Mutations in a minibinder against HlyU

The target is the bacterial transcriptional activator HlyU.

Target sequence: MPYLKGAPMNLQEMEKNSAKAVVLLKAMANERRLQILCMLLDNELSVGELSSRLELSQSALSQHLAWLRRDGLVNTRKEAQTVFYTLSSTEVKAMIELLHRLYCQANQ

Starting binder sequence: LREPYEILLNAMVFIAAKFKDEKLRENSFKVIARLEKLYEKAEKEGNIKRQEKALMGMLGFALYLADQYEIEKAKENQ

Predicted structure:
């Protein structure tokens, strides 16, 4: 049945992986969060930089970033008085790259 | 394209396996199996455009499965 080769999963791992998959898919379906994730592809950006490009207030943007951080999709790094955001994992990166390839570059 | 394909396939399988509705679960796995065959055939042929098309279908179905998962979870929490 399942295509989970070489790795039989227990019920607890299946629950965690299902929830993680849903979290990633739902974030990718949200327009603003997807825009944020796409801008972080191969970039490290501050709230100010993201706010400027998205034309959102920093408070509205911070709410989206808080959701993404809680869901484990982004990481932060502090430099002086500035907080920078990056994508949290290679899996998130790979999925965002796929979306960019399929929808952003194919939009000719 | 192999890496995003495997991530999507695993995600769909993980979500579908959690469905308590037997008919939903069985139908979901049938669709997943068809999508897997489409991608694998396209990869064997070296046809990048058909690989991309299969991945678009997989993304769409993955989003459908995620929505159904959330619906089932909401019923359990009533």
């Amino acid at each position: 049945m399942p295509y989970l080769k070489g790795a039989p999963m227990n019920l607890q791992e299946m629950e965690k992986n299902s929830a993680k998959a849903v979290v990633l898919l739902k974030a990718m379906a949200n327009e603003r969060r997807l825009q944020i994730l796409c801008m972080l592809l191969d970039n490290e950006l501050s709230v100010g930089e993201l706010s400027s490009r998205l034309e959102l207030s920093q408070s509205a943007l911070s709410q989206h970033l808080a959701w993404l951080r809680r869901d484990g999709l982004v990481n932060t790094r502090k430099e002086a008085q500035t907080v920078f955001y990056t994508l949290s994992s290679t899996e998130v990166k790979a999925m965002i790259e796929l979306l960019h390839r399929l929808y952003c570059q194919a939009n000719q | 394209l192999r890496e995003p394909y495997e991530i999507l396939l695993n995600a769909m399988v993980f979500i579908a396996a959690k469905f308590k509705d037997e008919k939903l679960r069985e139908n979901s796995f049938k669709v997943i199996a068809r999508l897997e065959k489409l991608y694998e055939k396209a990869e064997k042929e070296g046809n990048i455009k058909r690989q991309e098309k299969a991945l678009m279908g997989m993304l769409g179905f993955a989003l459908y499965l995620a929505d159904q998962y959330e619906i089932e979870k909401a019923k359990e929490n009533q």

All structures and outcomes here are computational predictions, and none has been confirmed by experiment.

1. The starting design is the first reference, and its Leu1, in a loop at the start of the chain, rests against the target's Arg101. What does L1G do? The modelled interface deteriorates, and the variant has no reliable placement on the target. Glycine probably gives up the side-chain contact and loosens this end of the binder.

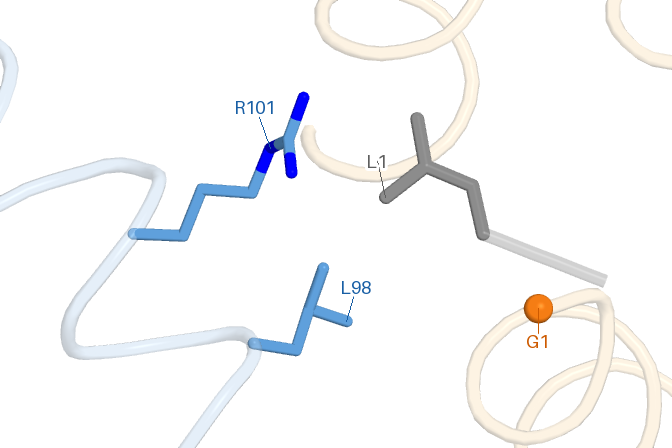
L1G overlaid on the reference pose, with the old side chain in gray, the new residue in orange and the target's Leu98 and Arg101 in blue. These views use one predicted model apiece and draw its polar contacts as dashes; some don't hold up in repeat predictions, and the text doesn't count them.

2. Leu59, in the binder's third helix, contacts the target's Leu99. How does L59F fare? It is predicted to impair binding, and no dependable pose emerges. Phenylalanine is also hydrophobic, so the trouble may lie in fitting a larger, rigid ring here.

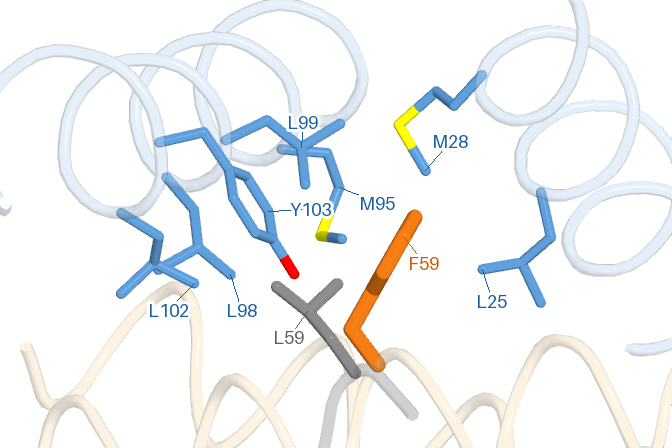
L59F among target residues including Leu25, Met95, Leu99 and Leu102.

3. What follows from Y69F, which removes the hydroxyl from a third-helix tyrosine lying against the target's Val22? The variant is predicted to bind worse. Its position on the target is uncertain, and the original contact does not explain the loss.

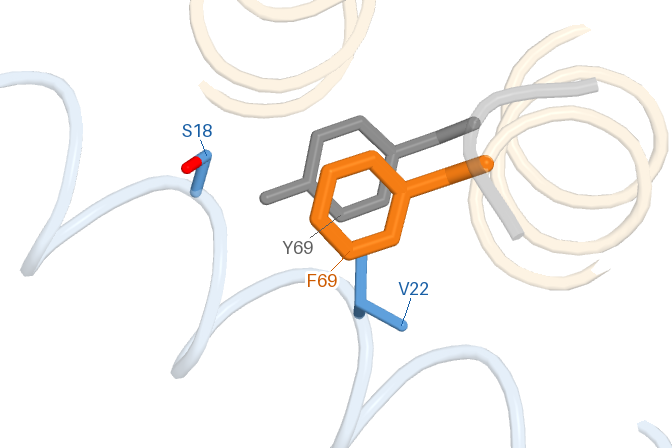
Y69F beside the target's Ser18 and Val22.

4. In the binder's first helix, Glu3 touches the target's Ala94. What is the effect of E3N? The mutation is predicted to be harmful, leaving no trustworthy pose. Asparagine is shorter and less suited to a helix, and either property might contribute.

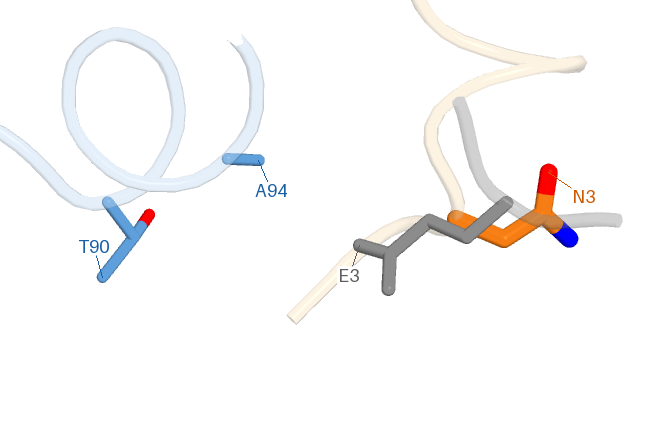
E3N with the target's Thr90 and Ala94.

5. Glu52, in the third helix, forms a salt bridge with the target's Arg101 and leans on Leu102. How does E52Y compare? The modelled interface deteriorates. No new contacts can be assigned with confidence, but a neutral tyrosine cannot keep the charge pairing, which is a plausible cause.

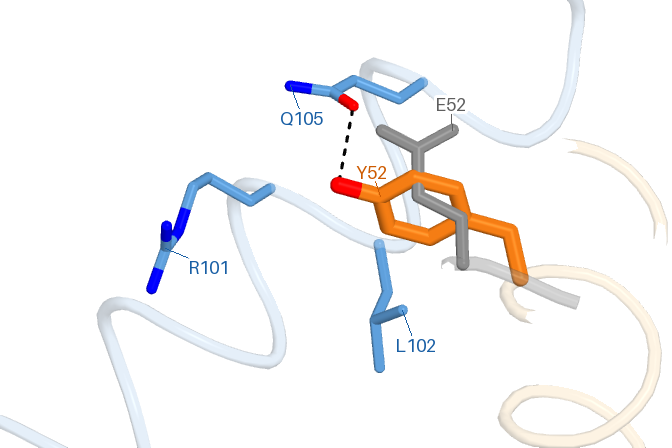
E52Y near the target's Arg101, Leu102 and Gln105.

6. What happens with L8D, at a first-helix leucine that meets the target's Met95? This step is predicted to impair binding severely, and the binder finds no convincing pose. Burying a charged aspartate against methionine is probably costly, as is losing leucine's hydrophobic surface.

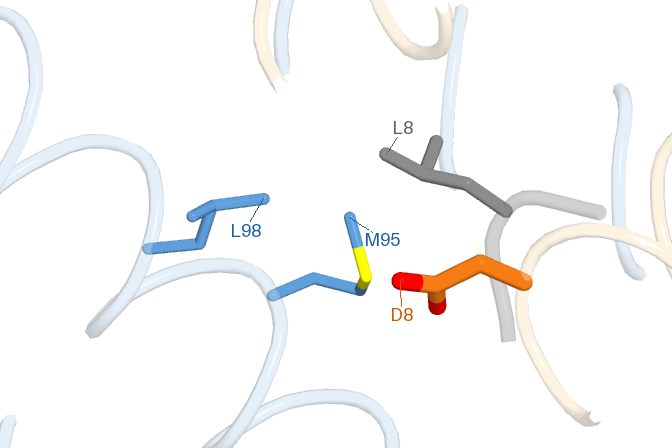
L8D overlaid on the reference pose, with the target's Met95 and Leu98.

7. Ala11, in the first helix, only grazes the target's Ala21. What does A11M do? The modelled interface improves greatly, and this variant becomes the reference. Met11 settles against the target's Ala21 and Met95, while the binder's Glu70 gains contact and a salt bridge with the target's Lys26. The long, flexible side chain likely fills a gap between two target helices.

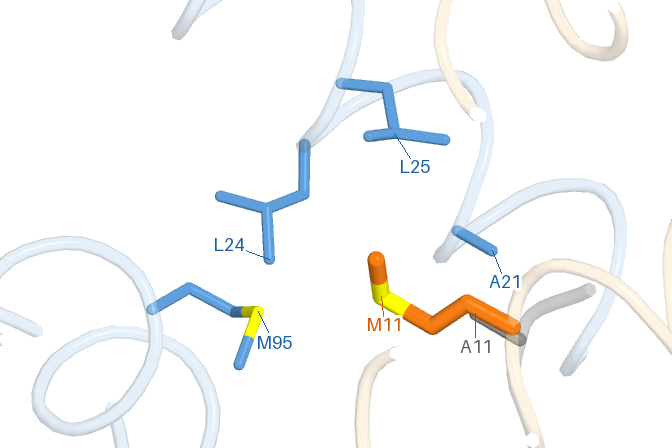
A11M with the target's Ala21, Leu24, Leu25 and Met95.

8. Phe14, a turn further along, lies against the target's Met9, Asn17 and Ser18. How does F14E fare? It is predicted to be harmless but brings no gain, so the reference keeps phenylalanine. Glu14 retains Asn17 and Ser18 while losing Met9. These polar neighbors may explain why a charge is tolerated.

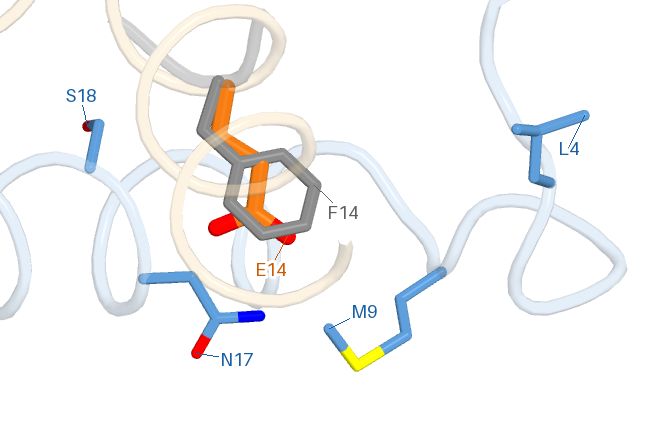
F14E with the target's Leu4, Met9, Asn17 and Ser18.

9. Near the start of the first helix, Pro4 sits against the target's Leu98. What comes of P4I? The variant is predicted to bind far worse and cannot be placed reliably. Proline's compact ring may give a fit, or a helix start, that branched isoleucine cannot reproduce.

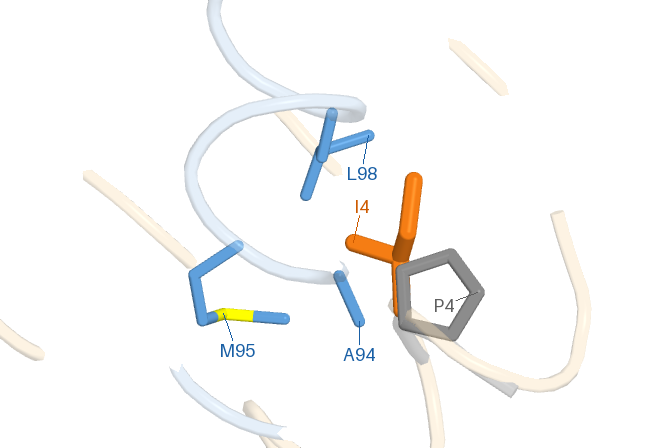
P4I overlaid on the reference pose, with the target's Ala94, Met95 and Leu98.

10. What is the effect of L63V, where the third helix meets the target's Leu25? The modelled interface deteriorates sharply. Val63 scarcely reaches Leu25, and the binder's Leu9 and Leu55 lose their respective contacts with the target's Tyr3 and Leu98. Valine appears too short, with consequences beyond its own site.

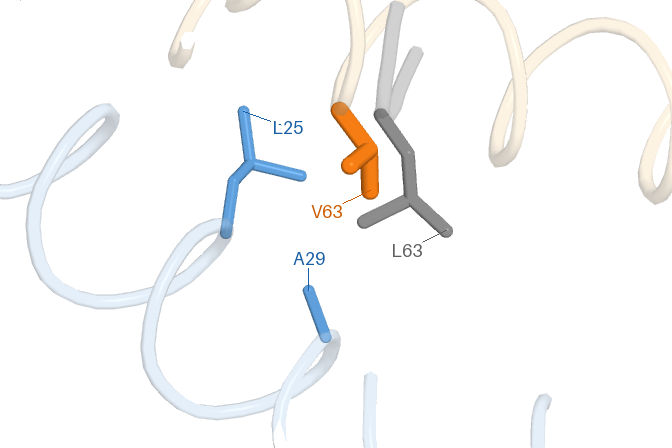
L63V beside the target's Leu25 and Ala29.

11. Arg2, at the beginning of the first helix, just brushes the target's Tyr3. How does R2F turn out? It is predicted to be very harmful, with no credible pose. The mutation trades a charge for an aromatic ring, but so faint an original contact does not explain so large an effect.

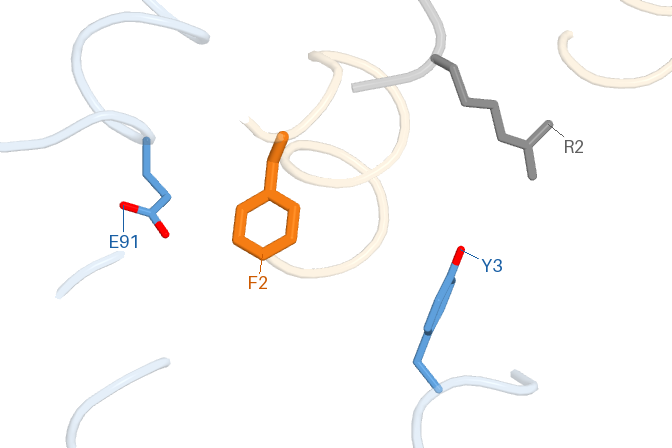
R2F overlaid on the reference pose, with the target's Tyr3 and Glu91.

12. The binder's Leu63 still rests on the target's Leu25. What does L63F do? It is predicted to improve binding and joins A11M in the reference. Phe63 keeps Leu25 and extends to the target's Met28 and Ala29. Taken with the valine result, this suggests a nonpolar patch that rewards greater reach.

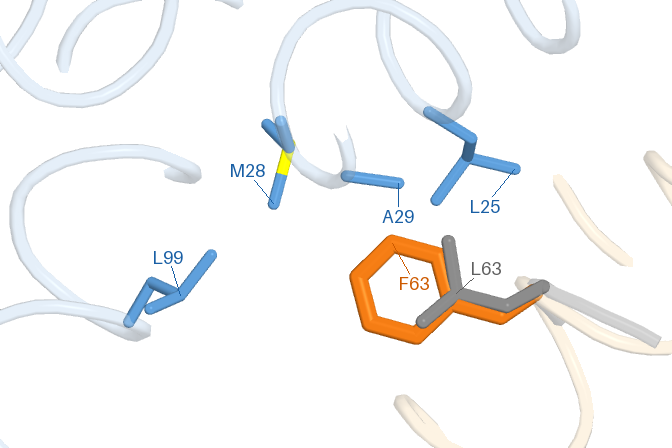
L63F with the target's Leu25, Met28, Ala29 and Leu99.

13. What happens when L59E replaces the binder leucine that contacts the target's Leu99? The variant is predicted to bind worse. Glu59 still touches Leu99, and the binder's Leu9 gains a contact with the target's Leu4. A charge is probably unwelcome in these hydrophobic surroundings, and since phenylalanine also lost ground, both shape and polarity seem to matter.

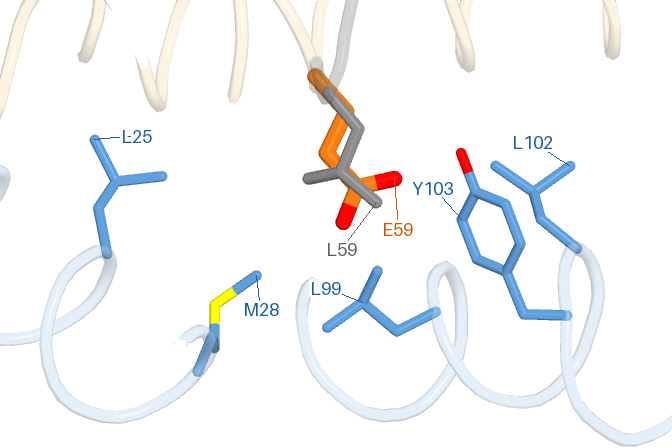
L59E among the target's Leu25, Met28, Leu99, Leu102 and Tyr103.

14. Ala62, in the third helix, lies against the target's Leu25. How does A62I compare? The modelled interface deteriorates badly, and the binder's placement becomes uncertain. The helices may approach too closely here to admit a bulky, branched side chain.

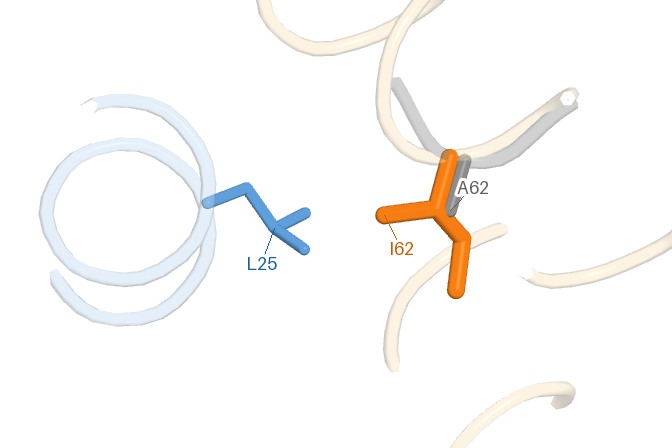
A62I next to the target's Leu25.

15. In the reference, Lys18 of the first helix touches the target's Glu15. What comes of K18V? The mutation is predicted to be helpful and is carried forward with A11M and L63F. Val18 contacts the target's Met14, Glu15 and Ser18, and the binder's Ile15 now reaches that serine too. A compact nonpolar side chain may let the helices nestle closer.

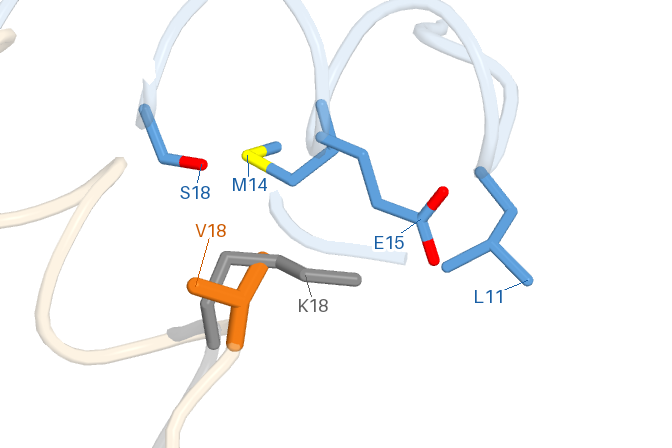
K18V with the target's Leu11, Met14, Glu15 and Ser18.

16. The binder's Met11 now contacts the target's Ala21, Leu24, Leu25 and Met95. What does M11V do? It is predicted to impair binding. Val11 keeps Ala21 and Leu25 but loses Leu24 and Met95, and the binder's Ile15 parts from the target's Ser18. Like alanine, valine seems too short to span both target helices.

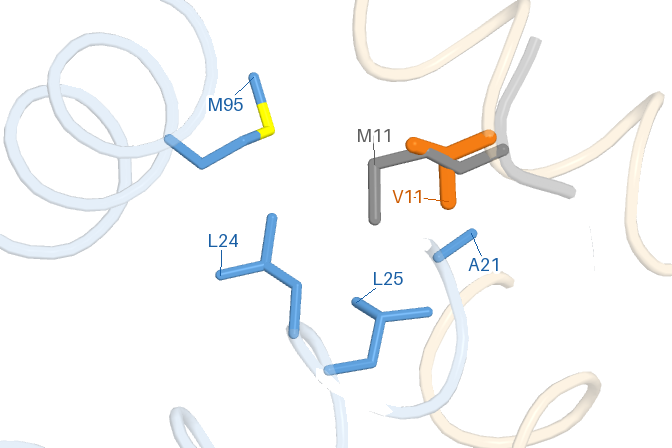
M11V with the target's Ala21, Leu24, Leu25 and Met95.

17. The binder's Tyr69 still meets the target's Val22. How does Y69F fare in the current reference? The modelled interface is essentially unchanged, and tyrosine stays. Phe69 keeps the Val22 contact, suggesting that the ring suffices here. The same mutation was unfavorable in step 3, so its effect appears to depend on the rest of the design.

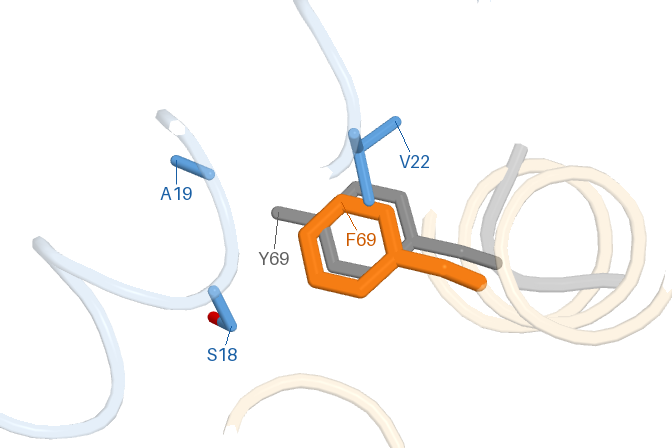
Y69F with the target's Ser18, Ala19 and Val22.

The best design of the series is A11M+K18V+L63F. It has a confidently modelled interface and is predicted to bind far better than the starting design.

Final binder sequence: LREPYEILLNMMVFIAAVFKDEKLRENSFKVIARLEKLYEKAEKEGNIKRQEKALMGMLGFAFYLADQYEIEKAKENQ

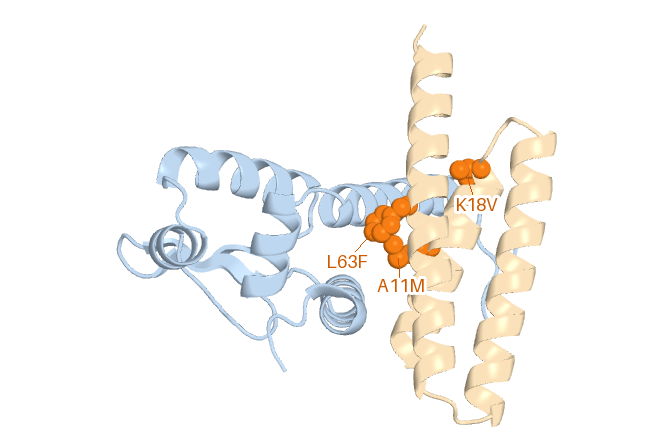
The whole final complex, with the target in pale blue, the binder in pale orange and the side chains that differ from the start as orange spheres.

The predictions favor a binder whose first and third helices cover the target's hydrophobic helical surface, from Ala21 to Ala29 and from Met95 to Tyr103. Reach pays off at binder position 11, where methionine spans two target helices, and at 63, where phenylalanine covers the target's Leu25, Met28 and Ala29. At 18, compact valine is preferred to lysine. The modelled interface also favors keeping leucine at 1, 8 and 59, proline at 4, a small alanine at 62, and glutamate at 52 opposite the target's Arg101. The binder's Asp67 pairs with the target's Lys26, though no step tests it.

The predictions argue against acidic residues at binder positions 8 and 59, short side chains at 11 and 63, and extra bulk at 4, 59 and 62. The binder's Arg2 and Glu3 also do better than the replacements tried, for less clear reasons. Position 14 tolerates glutamate, and position 69 tolerates phenylalanine in the final design, but neither change is predicted to strengthen binding.